The target is a STAS domain-containing protein from Succinimonas.

Target sequence: MDITITENDTHTLMAVSGRIDAITSPDLDAKFNEYHENARKKAAKLPVVLDLSQAEYISSAGLRSVLKMAKTCNAEKNRLLICGIQPLVYEVFRISGFVSILTIVNTREDALAML

Starting minibinder sequence: MSFKKKIKELQFAFDILLADPETKKVADFYKKKLKKLENAGDGDKEAIKEAIKVAEEFMKKVKEIWKKDGIDDEEVFKKLLNHMKNTLLN

In silico complex, binder last:
């Protein structure tokens, strides 16, 4: 699993590739928490766009990590938008009920249009 | 969607929410409870009520387990349960 974080004037882009499972989700948690602490110290309340277009699998542990990210953003009155979810991964979000909890859009461009 | 398909969708949701090796047998237990209802006819109000009860019991277990992982937001569990109820009712 690889994670890249790109910050700019309008948002933070967090792109994840590979599998988000019980083995890899702690790395996702650590990367987001590090980013969040730095952003909070700067009082930068920019939206976070989580791009999952290269994420090919998500487990229960991965879903819990995304929930924690969403809760953290909400606590700072900041948005988390999730985009690019592959069809089979999207079924996991849909069937589990996570679509009703999260802000999910089709593409990165759609997410940026909401900012 | 037929009642049987609704039951299968809930069974899949149970697998997704408790997929870890340590918790899979909890998901399997509640999936078996749902399977006993799958051949009820569409619109069988008693089967729908029983399926909702199974979902409520399952979500209580999910809440207990996920609390250990630091997820204790009641709104999350309410929304997940409401999703399951909507699947059964719509």
């Amino acid at each position: 699993m690889d994670i890249t974080i790109t910050e700019n004037d309008t948002h933070t882009l967090m792109a994840v590739s590979g599998r988000i499972d019980a083995i890899t989700s702690p790395d996702l948690d650590a990367k987001f928490n590090e980013y969040h602490e730095n952003a909070r110290k700067k009082a930068a309340k920019l939206p976070v766009v989580l791009d999952l277009s290269q994420a090919e699998y998500i487990s229960s542990a991965g879903l819990r990590s995304v929930l924690k990210m969403a809760k953290t953003c909400n606590a700072e009155k900041n948005r988390l938008l999730i985009c690019g979810i592959q069809p089979l991964v999207y079924e996991v979000f849909r069937i589990s009920g996570f679509v009703s909890i999260l802000t999910i859009v089709n593409t990165r461009e759609d997410a940026l249009a909401m900012l | 969607m037929s009642f049987k398909k609704k039951i299968k969708e809930l069974q899949f949701a149970f697998d997704i929410l408790l997929a870890d090796p340590e918790t899979k047998k909890v998901a399997d237990f509640y999936k078996k409870k749902l399977k006993k209802l799958e051949n009820a006819g569409d619109g069988d109000k008693e089967a729908i009520k029983e399926a909702i009860k199974v979902a409520e019991e399952f979500m209580k277990k999910v809440k207990e387990i996920w609390k250990k992982d630091g997820i204790d937001d009641e709104e999350v569990f309410k929304k997940l349960l409401n999703h399951m109820k909507n699947t059964l009712l719509n």

Every structure and outcome described here was computed rather than measured, so the effects on binding, however believable, remain predictions.

The first mutant changed His83 to Leu in the binder's fourth helix, and the modelled interface deteriorated sharply. The histidine had hydrogen-bonded to the backbone of the target's Arg94 and Ile95 and rested against Gly97. With leucine, the binder could not be placed reliably. Leucine's side chain cannot form hydrogen bonds, which suggested that this stretch of backbone needed a polar partner.

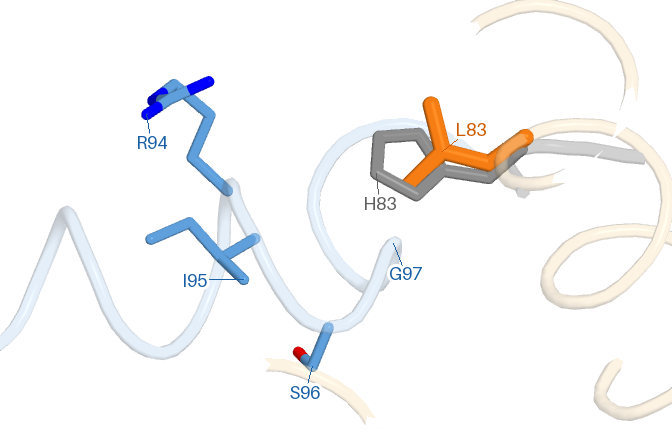
His83 to Leu laid onto the earlier pose, with the old side chain gray, the new one orange and target residues Arg94 to Gly97 blue. The close-ups each come from a single predicted structure, whose polar contacts are dashed; the text counts only contacts that most of the models share.

Changing Ala19 to Arg, in a binder loop, made no appreciable difference to the prediction. Alanine had only grazed the target's Ser60, whereas the longer arginine hydrogen-bonded to the target's Tyr57. An exposed bond competes with water and may gain little. The starting design remained the template, the running best on which each mutant was built.

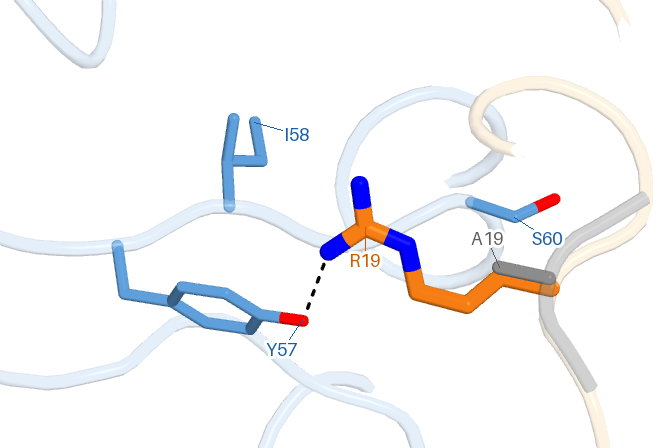
Ala19 to Arg near the target's Tyr57 and Ser60.

Ile16 to Val, Asp69 to Phe and Leu80 to Gln were together computed to be highly unfavorable. In the first helix, Ile16 had lain against the target's Val92, Ile95 and Ser96, but the shorter valine reached only Ile95. Phe69 still touched the target's Arg64, without the salt bridge, and polar Gln80 gave up leucine's close fit against the target's Gly97, Phe98 and Ile101. Thinner hydrophobic packing was a plausible cause, though no substitution could be singled out.

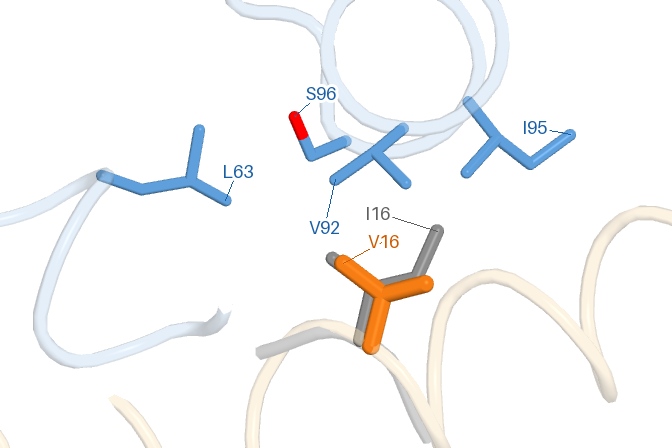
Ile16 to Val beside the target's Val92, Ile95 and Ser96.

With Phe12 to Lys, in the first helix, the modelled interface improved. Both side chains leaned on the target's Ile95, so the contacts did not explain the gain. Lysine may suit a partly exposed site, offering a hydrocarbon stem while its charge stays in water. This mutant became the template.

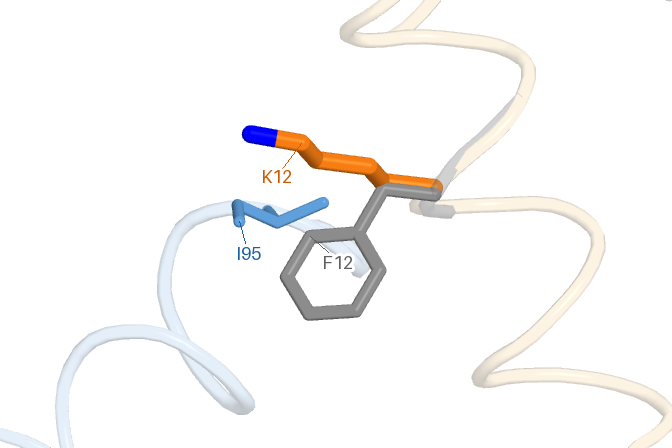
Phe12 to Lys against the target's Ile95.

A set of loop substitutions, Ala19 to Asp, Asp20 to Glu and Pro21 to Glu, was expected to help. Asp19 settled against the target's Ser60 and hydrogen-bonded to its backbone, Glu20 preserved the salt bridge to the target's Arg64, and position 21 still had no lasting contact. Ser60 lies near the start of a helix, where free backbone amides often welcome a carboxylate. That offered a possible explanation, but the credit belonged to the set, and all three entered the template.

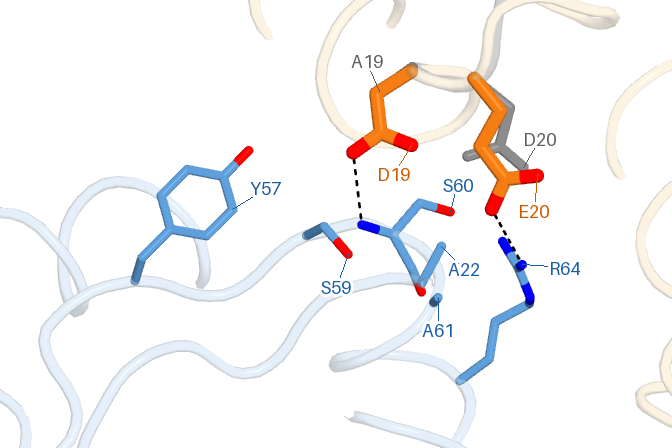
Ala19 to Asp and Asp20 to Glu near the target's Ser60 and Arg64.

The modelled interface deteriorated when Glu9 to Phe, Leu17 to Glu and Glu20 to Lys were combined. Phe9 traded a salt bridge with the target's Arg94 for packing on Ile95. Glu17 kept the backbone hydrogen bond to the target's Ser60 and also touched Ser96. Lys20 lost the salt bridge to the target's Arg64, and putting a positive charge near that arginine may have contributed.

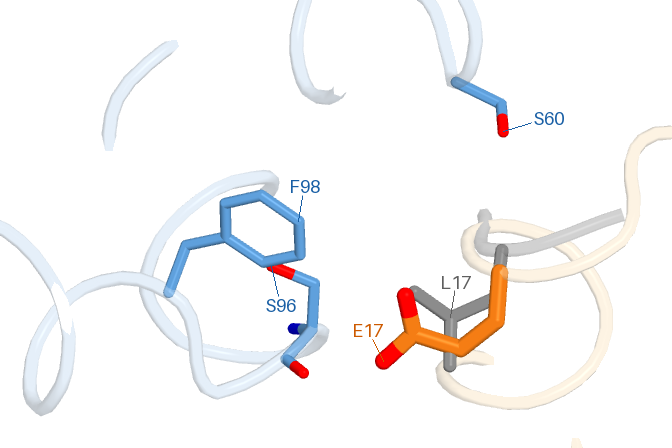
Leu17 to Glu among the target's Ser60, Ser96 and Phe98.

Lys12 to Tyr was computed to be roughly neutral. Tyrosine rested on the target's Ile95, just as lysine and phenylalanine had. Since this ring was tolerated, phenylalanine's poorer showing was hard to blame on bulk, and a polar tip may have mattered more. The template kept lysine.

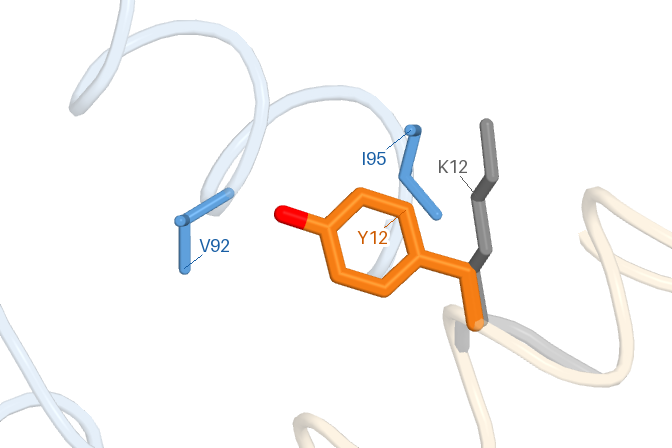
Lys12 to Tyr near the target's Val92 and Ile95.

The mutant carrying Glu20 to Ile, Asp69 to Met and Leu80 to Val was expected to hurt binding. Neither Ile20 nor Met69 could pair by charge with the target's Arg64, although methionine still lay against it. Val80 reached the target's Phe98 but no longer Gly97 or Ile101. The loss of charge pairing, of packing, or of both could have been responsible.

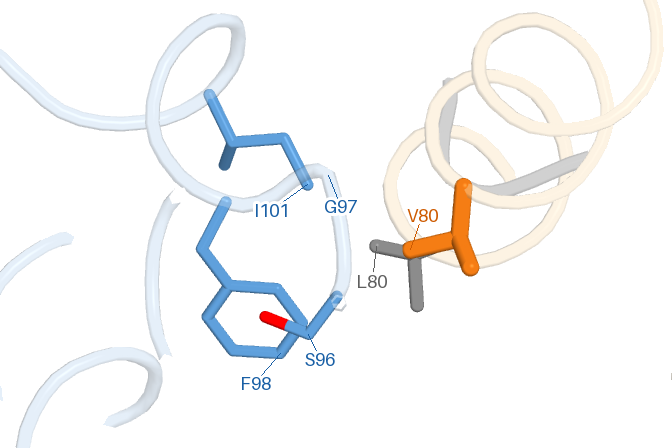
Leu80 to Val facing the target's Gly97, Phe98 and Ile101.

Ala13 to Ile, Trp66 to Glu and Asp69 to Leu made the modelled interface deteriorate severely. Position 13 shifted its contact from the target's Ile95 to Ser96. In the third helix, Trp66 had covered the target's Arg64 and Phe98; glutamate instead formed salt bridges with Arg64 and Lys71, while Leu69 lost touch with the target. The new charge pairs apparently could not offset the other changes.

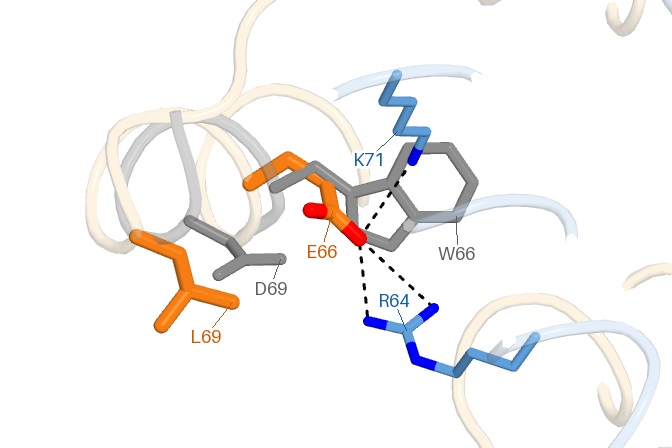
Trp66 to Glu and Asp69 to Leu near the target's Arg64 and Lys71, with the old binder laid onto the new pose.

Glu9 to Ala, Asp69 to Gly and Asp72 to Glu left the prediction about where it was, and were not retained. Yet salt bridges disappeared at each site: from binder position 9 to the target's Arg94, from 69 to Arg64 and Lys68, and from 72 to Lys71. These pairs seemed dispensable, so the loss of Asp69's charge was unlikely to explain the earlier setbacks by itself.

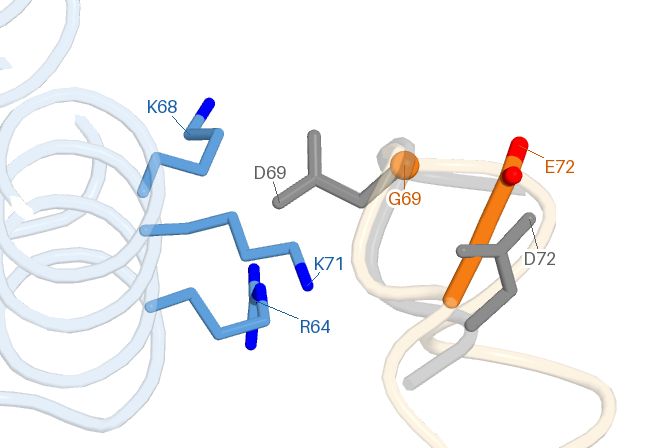
Asp69 to Gly and Asp72 to Glu near the target's Arg64, Lys68 and Lys71.

Nor was much effect computed for Asp28 to Glu and Lys32 to Asn, in the second helix, combined with Lys85 to Arg in the fourth. None of these binder positions held a steady contact with the target before or after, and the template stayed as it was.

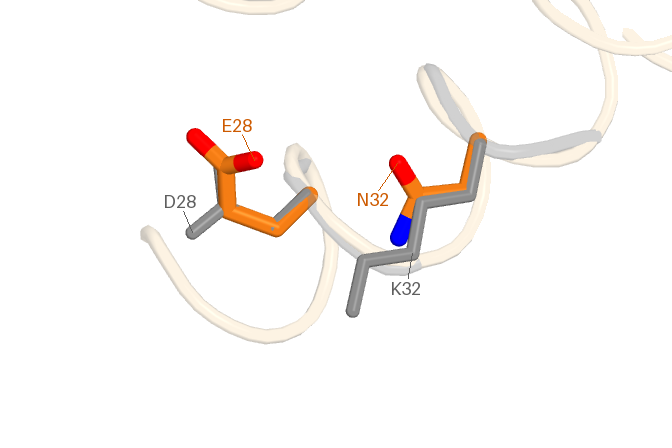
Asp28 to Glu and Lys32 to Asn, with no target residue close enough to draw.

Leu80 to Lys, on its own, was expected to hurt badly. Lysine abandoned leucine's packing on the target's Gly97, Phe98 and Ile101 and hydrogen-bonded to the backbone of Ile95 and Ser96. The binder's His83 also lost its bond to the target's Arg94 backbone. This patch appeared to need a hydrophobic partner, consistent with the poorer mutants containing polar glutamine or shorter valine here.

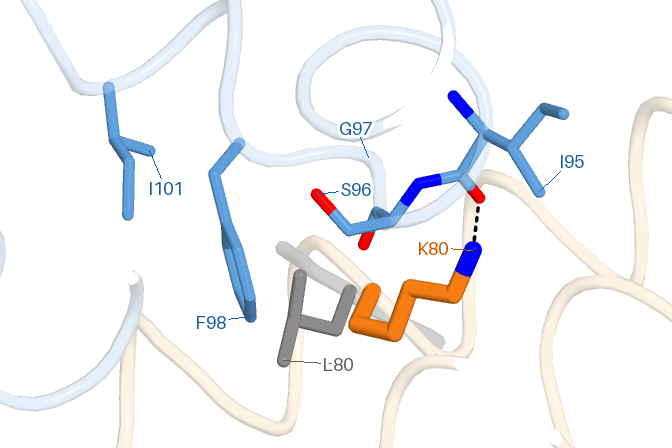
Leu80 to Lys beside target residues Ile95 to Phe98 and Ile101.

Combining Glu9 to Ala, Ala13 to Leu and Ile71 to Leu was computed to be very unfavorable. The binder shifted, and its Lys12 and Ile16 came away from the target's Ile95. Leu13 merely brushed the target's Val92, whereas Leu71, in a loop, kept isoleucine's contacts with the target's Arg64, Leu67 and Lys68. Ala9 lost the salt bridge, but that had been tolerated before, so crowding at position 13 was a reasonable, unproven suspect.

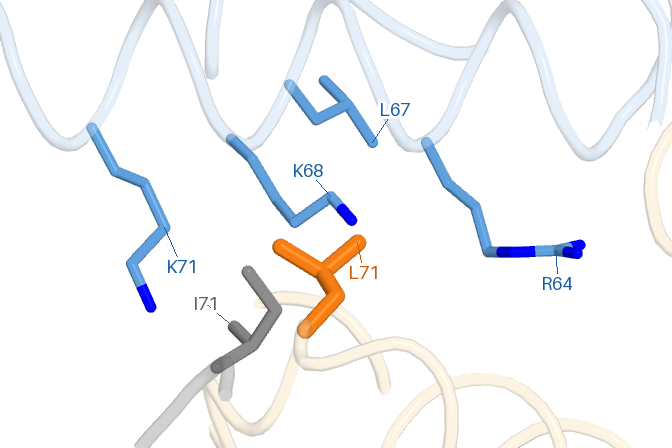
Ile71 to Leu against the target's Arg64, Leu67 and Lys68.

The modelled interface held steady with Glu9 to Met. Methionine exchanged the salt bridge to the target's Arg94 for packing on Ile95, another sign that this first-helix position did not need an acid. Glutamate stayed in the template.

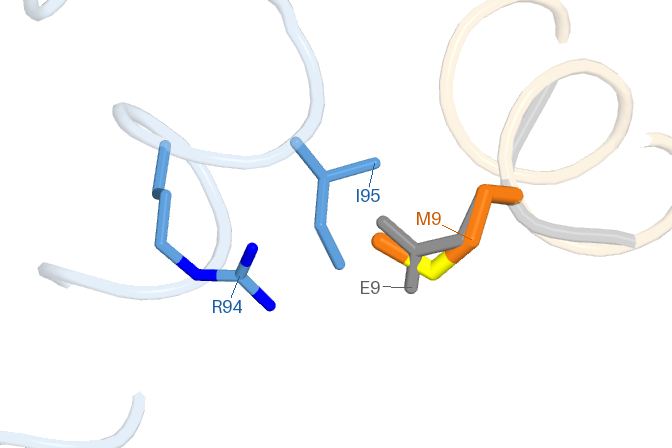
Glu9 to Met near the target's Arg94 and Ile95.

Trp66 to Gln, Asp69 to Glu and His83 to Glu together brought a large deterioration in the modelled interface. Gln66 touched the target's Arg64 but not Phe98, and Glu69 kept the salt bridge to Arg64 while losing the one to Lys68. Glu83 lay against the target's Gly97 and Ser100 without histidine's backbone hydrogen bonds. A carboxylate cannot donate to backbone carbonyls, which fitted the result with leucine, although the other substitutions may have shared the blame.

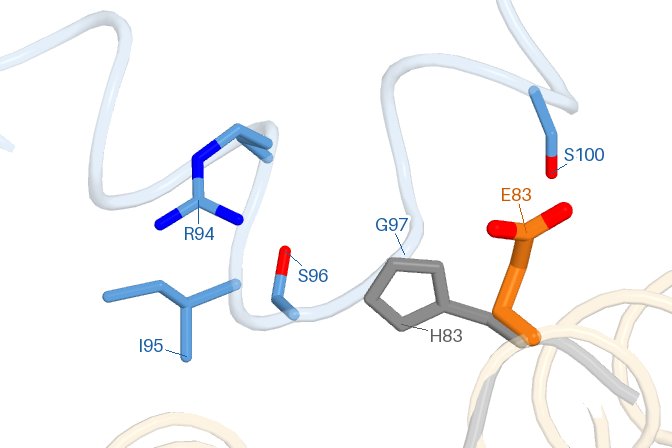
His83 to Glu near target residues Arg94 to Gly97 and Ser100.

Lys12 to Ala, Ala13 to Val and Glu20 to Leu were jointly expected to hurt. Ala12 scarcely reached the target's Ile95, though Val13 still rested on it, and Leu20 only skimmed the target's Arg64, with no salt bridge. Enlarging Ala13 and removing the acid at position 20 again accompanied a setback, but neither was tested alone.

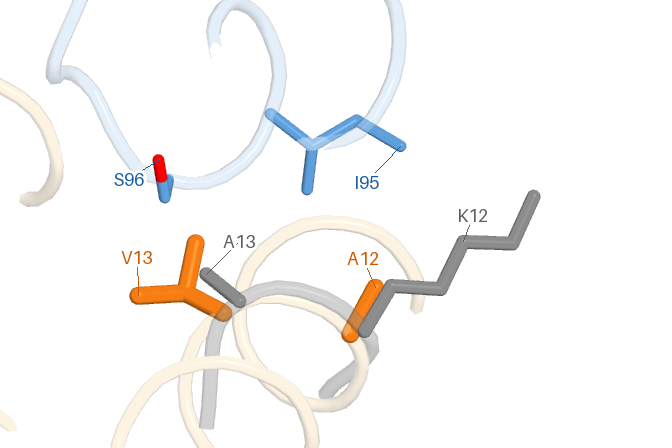
Ala13 to Val and Lys12 to Ala beside the target's Ile95 and Ser96.

For Asp72 to Val, the computed effect was negligible. The binder's loop lost its salt bridge to the target's Lys71, and valine made no lasting contact. That pair probably contributed little, and the template was unchanged.

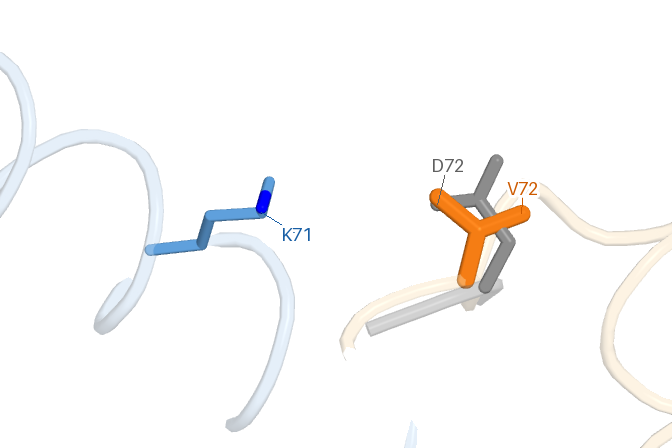
Asp72 to Val near the target's Lys71.

Trp66 to Tyr was expected neither to help nor to hurt much, and was not adopted. Tyrosine stayed against the target's Arg64 but no longer reached Phe98. An aromatic face beside the arginine may have been enough, whereas glutamate and glutamine here had appeared only in much poorer combinations.

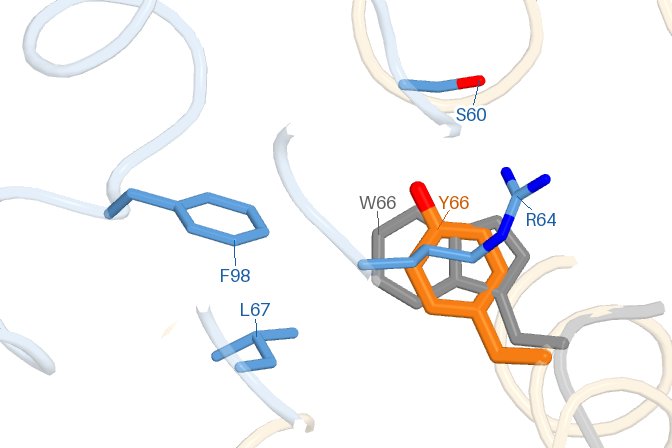
Trp66 to Tyr near the target's Arg64, Leu67 and Phe98.

The best design overall carried Phe12 to Lys, Ala19 to Asp, Asp20 to Glu and Pro21 to Glu. Its interface was modelled with confidence and computed to be far more favorable than the starting one.

Final sequence: MSFKKKIKELQKAFDILLDEEETKKVADFYKKKLKKLENAGDGDKEAIKEAIKVAEEFMKKVKEIWKKDGIDDEEVFKKLLNHMKNTLLN

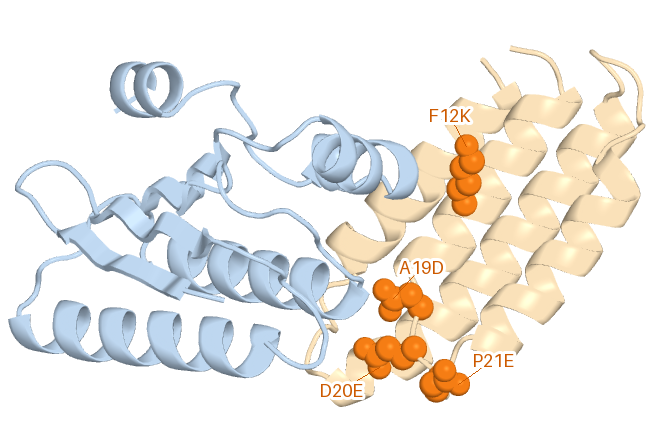
The final complex, with the target pale blue, the binder pale orange and the changed side chains as orange spheres.

For this target, the predictions most clearly favored keeping the binder's Leu80 on the patch formed by Gly97, Phe98 and Ile101, and its His83 hydrogen-bonded to the backbone of Arg94 and Ile95. A charge at position 80 or leucine at 83 was enough for a large predicted loss. At binder position 12, they favored a long side chain with a polar tip over the target's Ile95.

Less directly, from combined substitutions, they favored a small residue at binder position 13, isoleucine at 16, an aromatic ring at 66, and an acidic loop with Asp19 at the target's Ser60 and Glu20 at its Arg64. Salt bridges from binder positions 9, 69 and 72 appeared optional. Above all, the predictions argued against giving up the central packing and backbone hydrogen bonds for new polar contacts elsewhere.